# Designing a nanobody against a bacterial NifU family protein

The nanobody covered a largely helical surface of a bacterial NifU family protein, where hydrophobic side chains lay among charged ones. All structures and outcomes below were computed by structure prediction, and no binding was measured.

Target: MSIEDEKLFDEVKKVIEREIRPIIEADGGRIMLRKVDSGVVYVSLSGACAGCPGAVMTLRGGVERILKMRIKEVKAVKLA

Starting nanobody: EVQLVESGGGLVQAGGSLRLSCVASGITLSTAAIAWYRQPPGNERDWVATIYRGGSDYADSVKGRFTVSRDNAKNTLYLQMNSLEPEDTATYYCWDFFNNIWGQGTLVTVSS

Modelled complex:
Amino acid sequence: MSIEDEKLFDEVKKVIEREIRPIIEADGGRIMLRKVDSGVVYVSLSGACAGCPGAVMTLRGGVERILKMRIKEVKAVKLA
Amino acid sequence: EVQLVESGGGLVQAGGSLRLSCVASGITLSTAAIAWYRQPPGNERDWVATIYRGGSDYADSVKGRFTVSRDNAKNTLYLQMNSLEPEDTATYYCWDFFNNIWGQGTLVTVSS
């Protein structure tokens, strides 16, 4: 993992912990940051409705919007 | 259709207080996750506070000074801002996490 990817991973982790995890956990879900690769953030989402296709895509969309707004180096968020 | 409308911004002197409102339509606020963000002039949007089912969280820079609350009967979210400082100057937005809807924003200017 490059120095740039390591720095981005740390920045993304902070935003997830402060701004995203409380929302997802209050709704019965779980989020885990897996890796960052060349601006692409990989997360796993699980929980009570994580298996519902619409719900999972909604959560991924919300995570992506927060991360891209907060961190300009984030290009996309994908499920891992 | 979901809509969020912020109001209550204005000019206030440092040390003062201001209460912002975010009126929601098309959603049930009691189960929503709504966040306040602010965009200082020439800067990116920063997280301020979030209210969600069962709790709320705040950015370190506003803890103890800002309080988020909701009135489910009016379907309105409030941000009470106390002990305002010039660095609190920004356009304040509310955002619905689950519906991905932003309000139009309301400008808060804190003068010294």

Numbering is sequential along each chain, not by an antibody scheme. Mutated residues always belong to the nanobody.

## Step 1: Tyr52Gly, Tyr58Glu, Phe97Trp, Asn100His

In CDR2, Tyr52 lay against target Pro22 and Ala26, and Tyr58 made a backbone hydrogen bond with Arg18. In CDR3, Phe97 touched target Ile23, Gly62 and Ile66, while Asn100 hydrogen-bonded to Arg65. The variant ranked worse than the start. It could not be placed reliably, leaving the cause unclear.

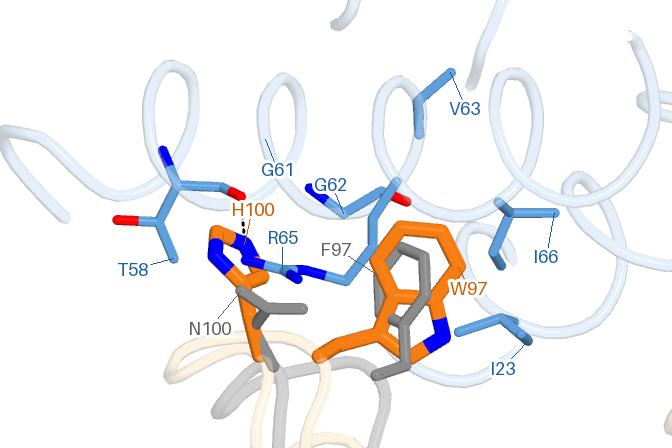
Phe97Trp and Asn100His near target Ile23, Arg65 and Ile66, with old side chains gray, new ones orange and target residues blue. Each close-up shows one of several predicted models, with close polar atoms joined by dashes; only those that persist from model to model count as bonds in the text.

## Step 2: Phe97Gln, Asn100Asp

These mutations replaced the same ring beside target Ile23 and the same partner of target Arg65. The result was a predicted loss, with an uncertain pose. Polar glutamine may have suited the hydrophobic patch poorly.

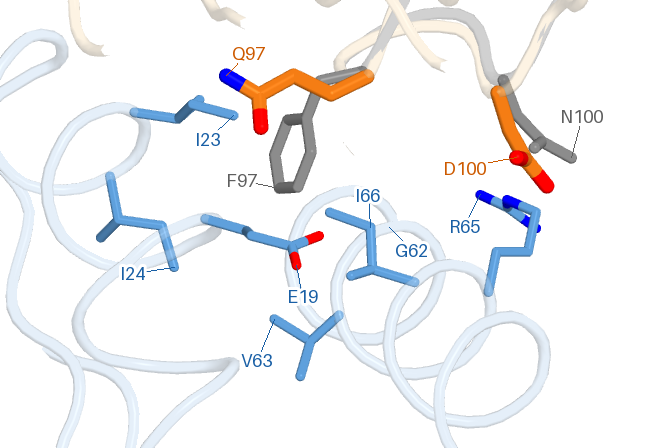
Phe97Gln and Asn100Asp, overlaid on the earlier pose, near target Ile23 and Arg65.

## Step 3: Asp57Glu

Asp57 in CDR2 only grazed target Pro22. With glutamate, the modelled interaction became much stronger, making this the best design so far. Glu57 rested against Pro22, probably because its extra methylene supplied reach without changing the charge.

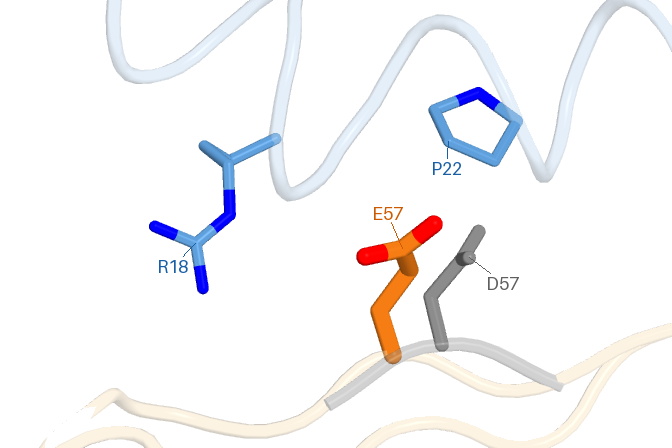
Asp57Glu near target Arg18 and Pro22.

## Step 4: Ser30Arg, Glu57Asp, Phe98Arg, Asn99His

Ser30 (CDR1) and Asn99 (CDR3) had no lasting contacts; Glu57 touched target Pro22, and Phe98 (CDR3) covered Ile23, Asp27 and Leu59. The variant was predicted to bind far worse. No dependable pose emerged, though undoing the previous gain plausibly contributed.

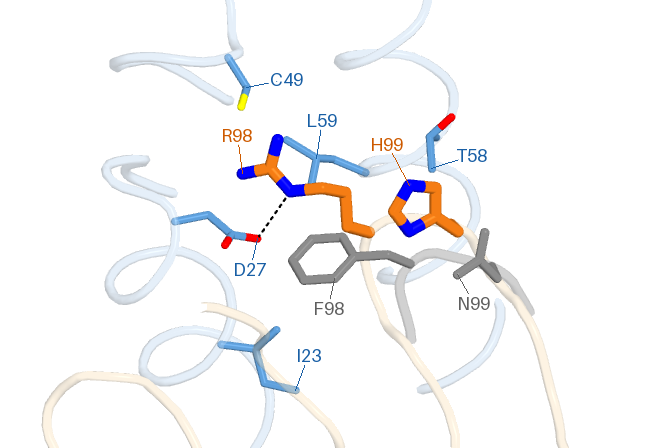
Phe98Arg and Asn99His near target Ile23, Asp27 and Leu59.

## Step 5: Ala33Phe, Tyr52Leu, Arg53Met, Glu57Leu

Ala33 in CDR1 touched target Ile23. In CDR2, Tyr52 spanned target Pro22, Ile23 and Ala26, Arg53 hydrogen-bonded to the Ala26 backbone, and Glu57 met Pro22. A large predicted loss followed. The pose was unresolved, so crowding by Phe33 was only one possible cause.

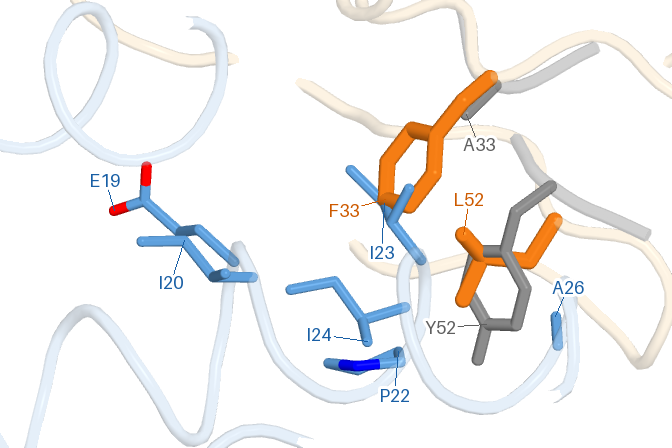
Tyr52Leu and Ala33Phe, overlaid on the earlier pose, near target Pro22, Ile23 and Ala26.

## Step 6: Tyr52Ala, Phe98Arg

Both rings touched target Ile23, with Tyr52 also on Pro22 and Ala26, and Phe98 on Asp27 and Leu59. This variant ranked far worse. The nanobody shifted: Ala52 touched only Ala26, while Arg98 met Thr58 and formed a salt bridge with Asp27. That charge pair apparently could not repay the lost hydrophobic packing.

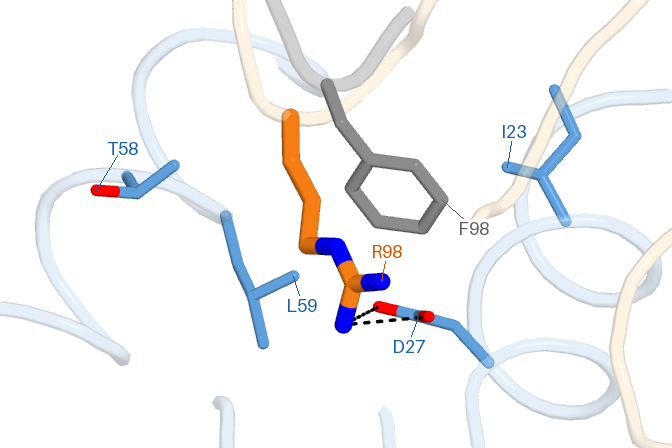
Phe98Arg near target Asp27, Thr58 and Leu59.

## Step 7: Tyr52Ala

Here only the ring over target Pro22, Ile23 and Ala26 was removed. The modelled interaction weakened. Ala52 made no stable contact and Phe98 left target Leu59; a new salt bridge from Arg53 to target Asp27 seemingly did not compensate.

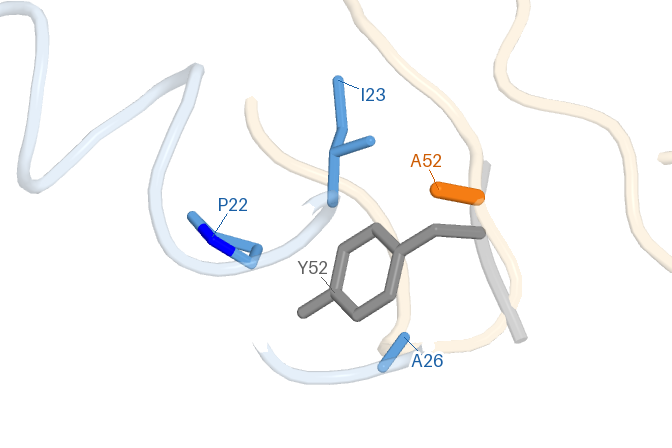
Tyr52Ala near target Pro22, Ile23 and Ala26.

## Step 8: Phe98Arg

This step changed only the ring on target Ile23, Asp27 and Leu59. The variant was a much poorer predicted binder. It lacked a convincing pose, suggesting that hydrophobic packing mattered more here than a charge complementary to Asp27.

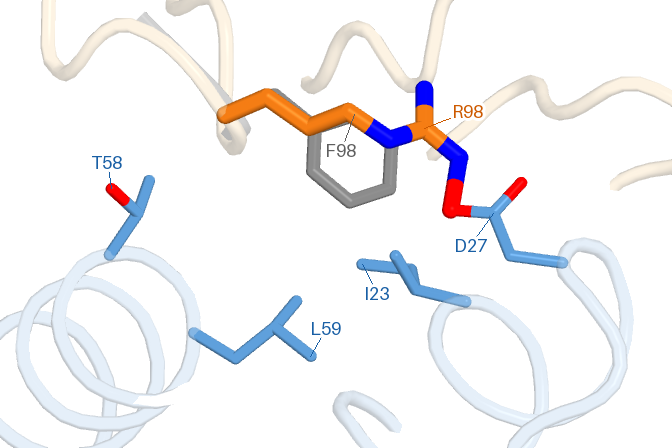
Phe98Arg near target Ile23, Asp27 and Leu59.

## Step 9: Tyr52Leu, Asn100Trp

Tyr52 covered target Pro22, Ile23 and Ala26, and Asn100 bonded to Arg65. Predicted binding was essentially unchanged, and neither mutation was kept. Leu52 preserved the tyrosine's contacts, while Trp100 lay along target Thr58, Gly61, Gly62 and Arg65, hydrogen-bonding to the Thr58 backbone. Lost contacts with target Arg18 may have offset these additions.

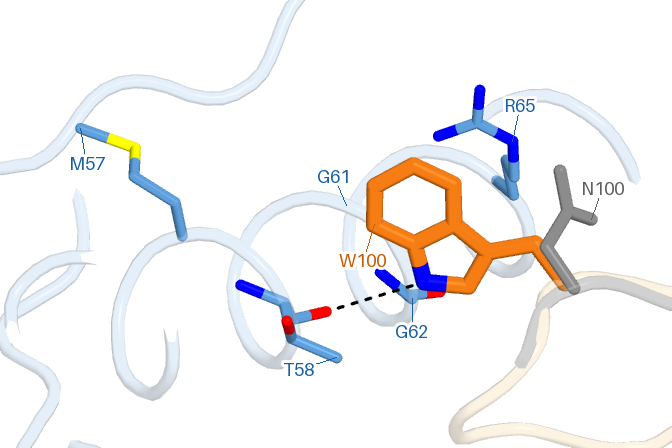
Asn100Trp near target Thr58, Gly62 and Arg65.

## Step 10: Thr50Val, Tyr52Ala

Thr50 in CDR2 touched target Ile23, beside Tyr52 on Pro22, Ile23 and Ala26. The pair gave a large predicted gain and became the best design so far.

In a shifted pose, Val50 contacted target Ile23 and Ala26, and Ala52 met Ala26 and Asp27. Framework Tyr37 and Arg45 gained hydrogen bonds with target Glu19 and Arg70, respectively. Since Tyr52Ala alone had ranked worse, valine made the difference, although it was never tried alone. Replacing a hydroxyl with a methyl probably suited Ile23, and the small alanine may have let CDR2 settle closer.

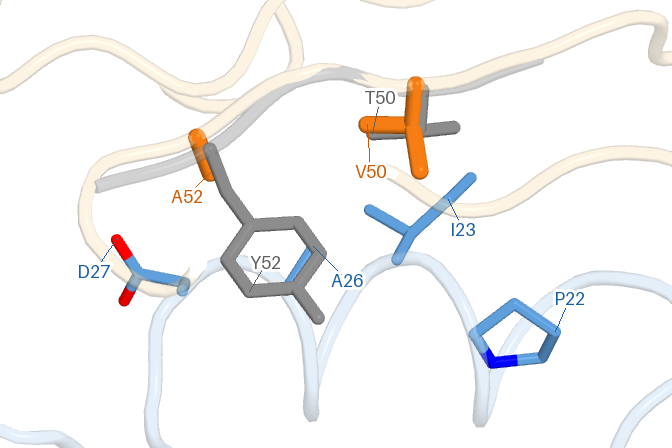
Tyr52Ala and Thr50Val near target Ile23, Ala26 and Asp27, with the old nanobody overlaid on the new pose.

## Step 11: Val50Leu, Ala52Leu, Arg53Pro, Gly54Glu

Val50 and Ala52 together covered target Ile23, Ala26 and Asp27. Arg53 formed a salt bridge with Asp27, and the Gly54 backbone bonded to that of Ala26. The modelled interaction became far weaker. No pose was trustworthy; added bulk, proline's rigidity or an acid near Asp27 could each have contributed.

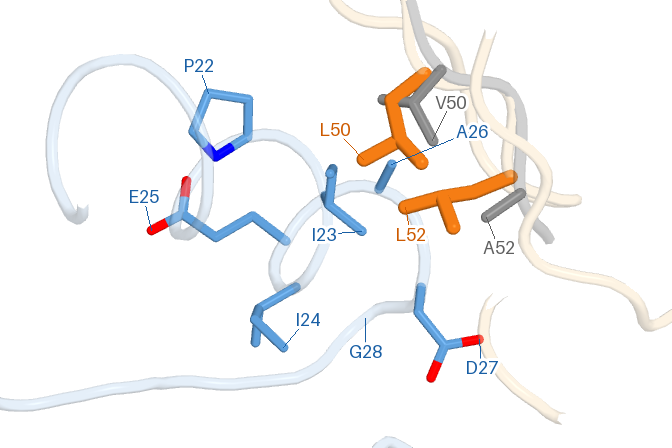
Val50Leu and Ala52Leu, overlaid on the earlier pose, near target Ile23, Ala26 and Asp27.

## Step 12: Arg53Pro, Phe97Tyr

Arg53 held target Asp27, while Phe97 sat among Ile23, Ile24, Leu59, Gly62 and Ile66. The variant ranked much worse. Tyr97 retained most of that packing and hydrogen-bonded to the Leu59 and Val63 backbones, but Pro53 scarcely reached the target. Losing the arginine's interactions was the likelier cause.

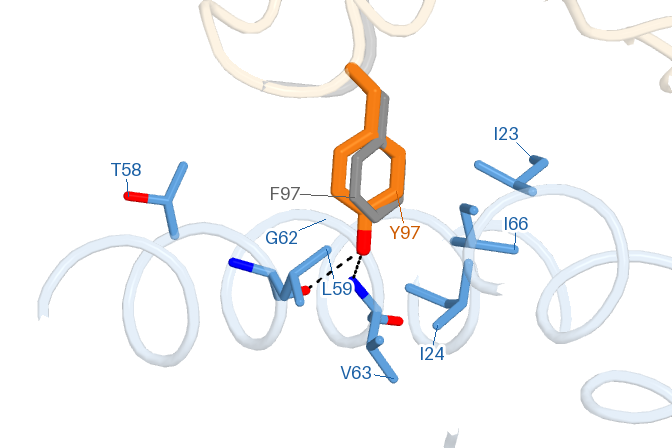
Phe97Tyr near target Ile23, Leu59 and Val63.

## Step 13: Phe98Ser

Phe98 now lay across target Asp27, Thr58 and Leu59. Serine brought a large predicted loss. It merely brushed Thr58 and Arg65, and was presumably too small and polar to cover Leu59.

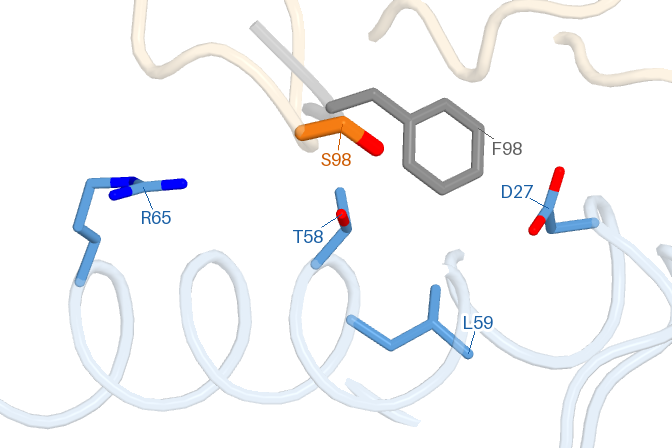
Phe98Ser near target Asp27, Thr58 and Leu59.

## Step 14: Val50Arg, Phe98Ile

Val50 touched target Ile23 and Ala26, and Phe98 covered Asp27, Thr58 and Leu59. Predicted binding was far worse. With no reliable pose, either a long, charged chain against Ile23 or the missing ring might have been responsible.

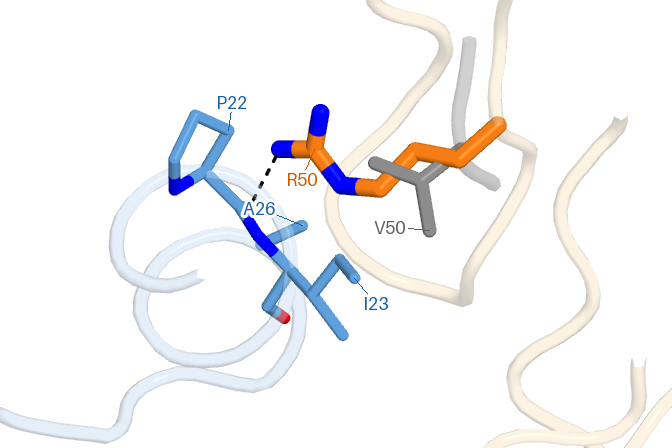
Val50Arg near target Pro22, Ile23 and Ala26.

## Step 15: Thr31His, Gly54Val, Gly55Arg, Phe97Tyr

Thr31 in CDR1 had no persistent contact. Gly54 and Gly55 in CDR2 made backbone hydrogen bonds with target Ala26, and Phe97 occupied the patch around Ile23 and Leu59. This was a better predicted binder, and it became the best design so far.

Both backbone bonds survived. Val54 added packing against target Asp27 and Gly28, Arg55 formed a salt bridge with Glu25, and Tyr97 again bonded to the Leu59 and Val63 backbones. His31 made no steady contact. None of the mutations was isolated, but tyrosine's presence here strengthened the case against Pro53 in step 12.

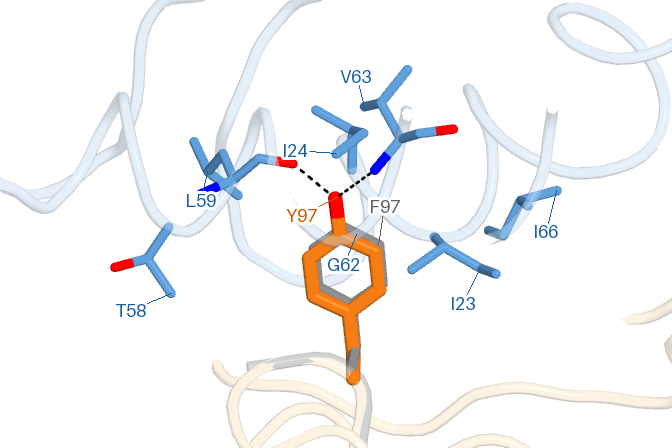
Phe97Tyr near target Ile23, Leu59 and Val63.

## Step 16: Val50Trp

Val50 rested against target Ile23. With tryptophan, the design ranked far worse and had no clear pose. The large ring probably did not fit, consistent with the predicted losses of the variants carrying leucine or arginine here.

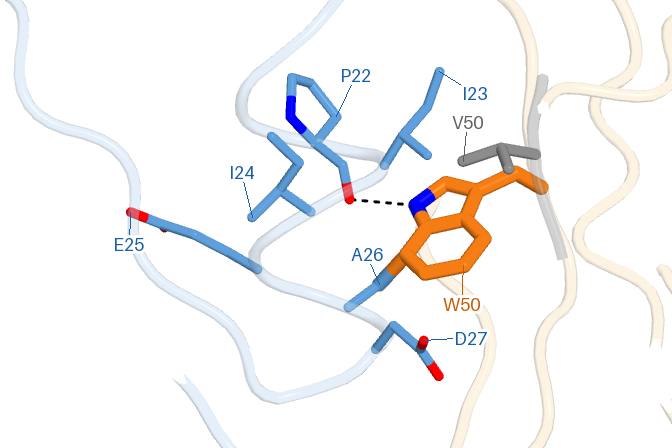
Val50Trp near target Pro22, Ile23 and Ala26.

## Step 17: Ala33Pro, Tyr97Trp, Phe98Arg, Asn100Met

Ala33 grazed target Asp27, Tyr97 bonded to the Leu59 and Val63 backbones, Phe98 covered Asp27, Thr58 and Leu59, and Asn100 touched Arg65. The modelled interaction grew weaker. Pro33, Trp97 and Met100 all gained packing, but the tyrosine's hydrogen bonds vanished, Arg98 hardly reached the target, and Arg55 lost target Glu25. These losses plausibly outweighed the additions.

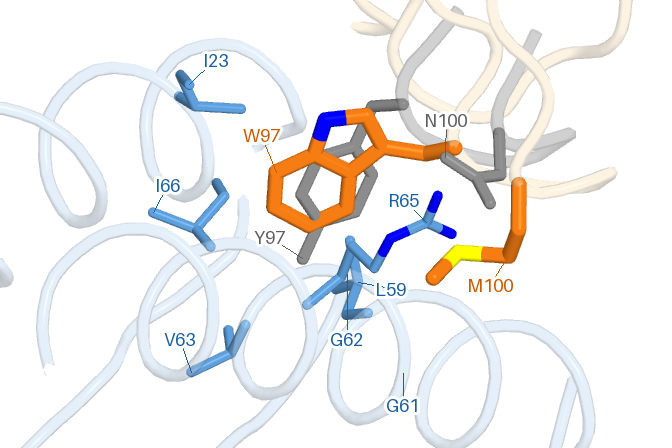
Tyr97Trp and Asn100Met near target Leu59, Val63 and Arg65.

## The final design and what the target wants

The best design overall came from step 15 and carried Thr31His, Thr50Val, Tyr52Ala, Gly54Val, Gly55Arg, Asp57Glu and Phe97Tyr. It was predicted to bind far better than the start, with a confidently modelled interface.

Final nanobody: EVQLVESGGGLVQAGGSLRLSCVASGITLSHAAIAWYRQPPGNERDWVAVIARVRSEYADSVKGRFTVSRDNAKNTLYLQMNSLEPEDTATYYCWDYFNNIWGQGTLVTVSS

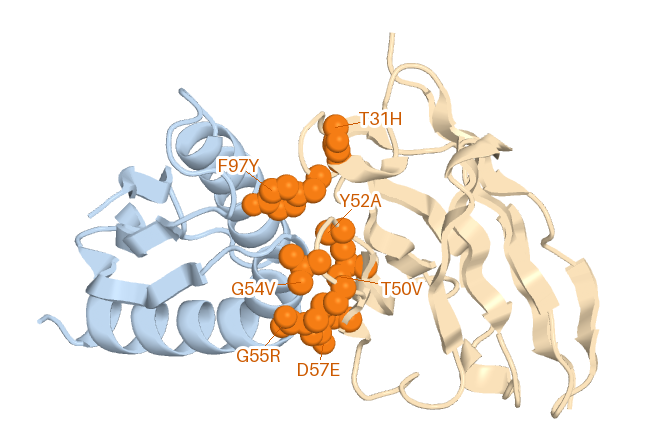
The final complex, with the target pale blue, the nanobody pale orange and the changed side chains as orange spheres.

The predictions favored close-fitting cover for the target's hydrophobic patch: compact Val50 against Ile23, paired with small Ala52; an aromatic residue at 97, with tyrosine able to bond to the target backbone; and Phe98 over Leu59. Framework Trp47 and CDR3 Trp95 extended this cover to target Pro22 and Ile66.

Around the patch, they favored Glu57 reaching target Pro22, Arg53 and Arg55 facing target Asp27 and Glu25, and backbone bonds from positions 54 and 55 to target Ala26. Framework Tyr37 met target Glu19, while Glu44 and Arg45 held target Arg70.

The predictions argued against bulk at 50, shrinking 52 without the accompanying valine, replacing Phe98 and, less certainly, proline at 53.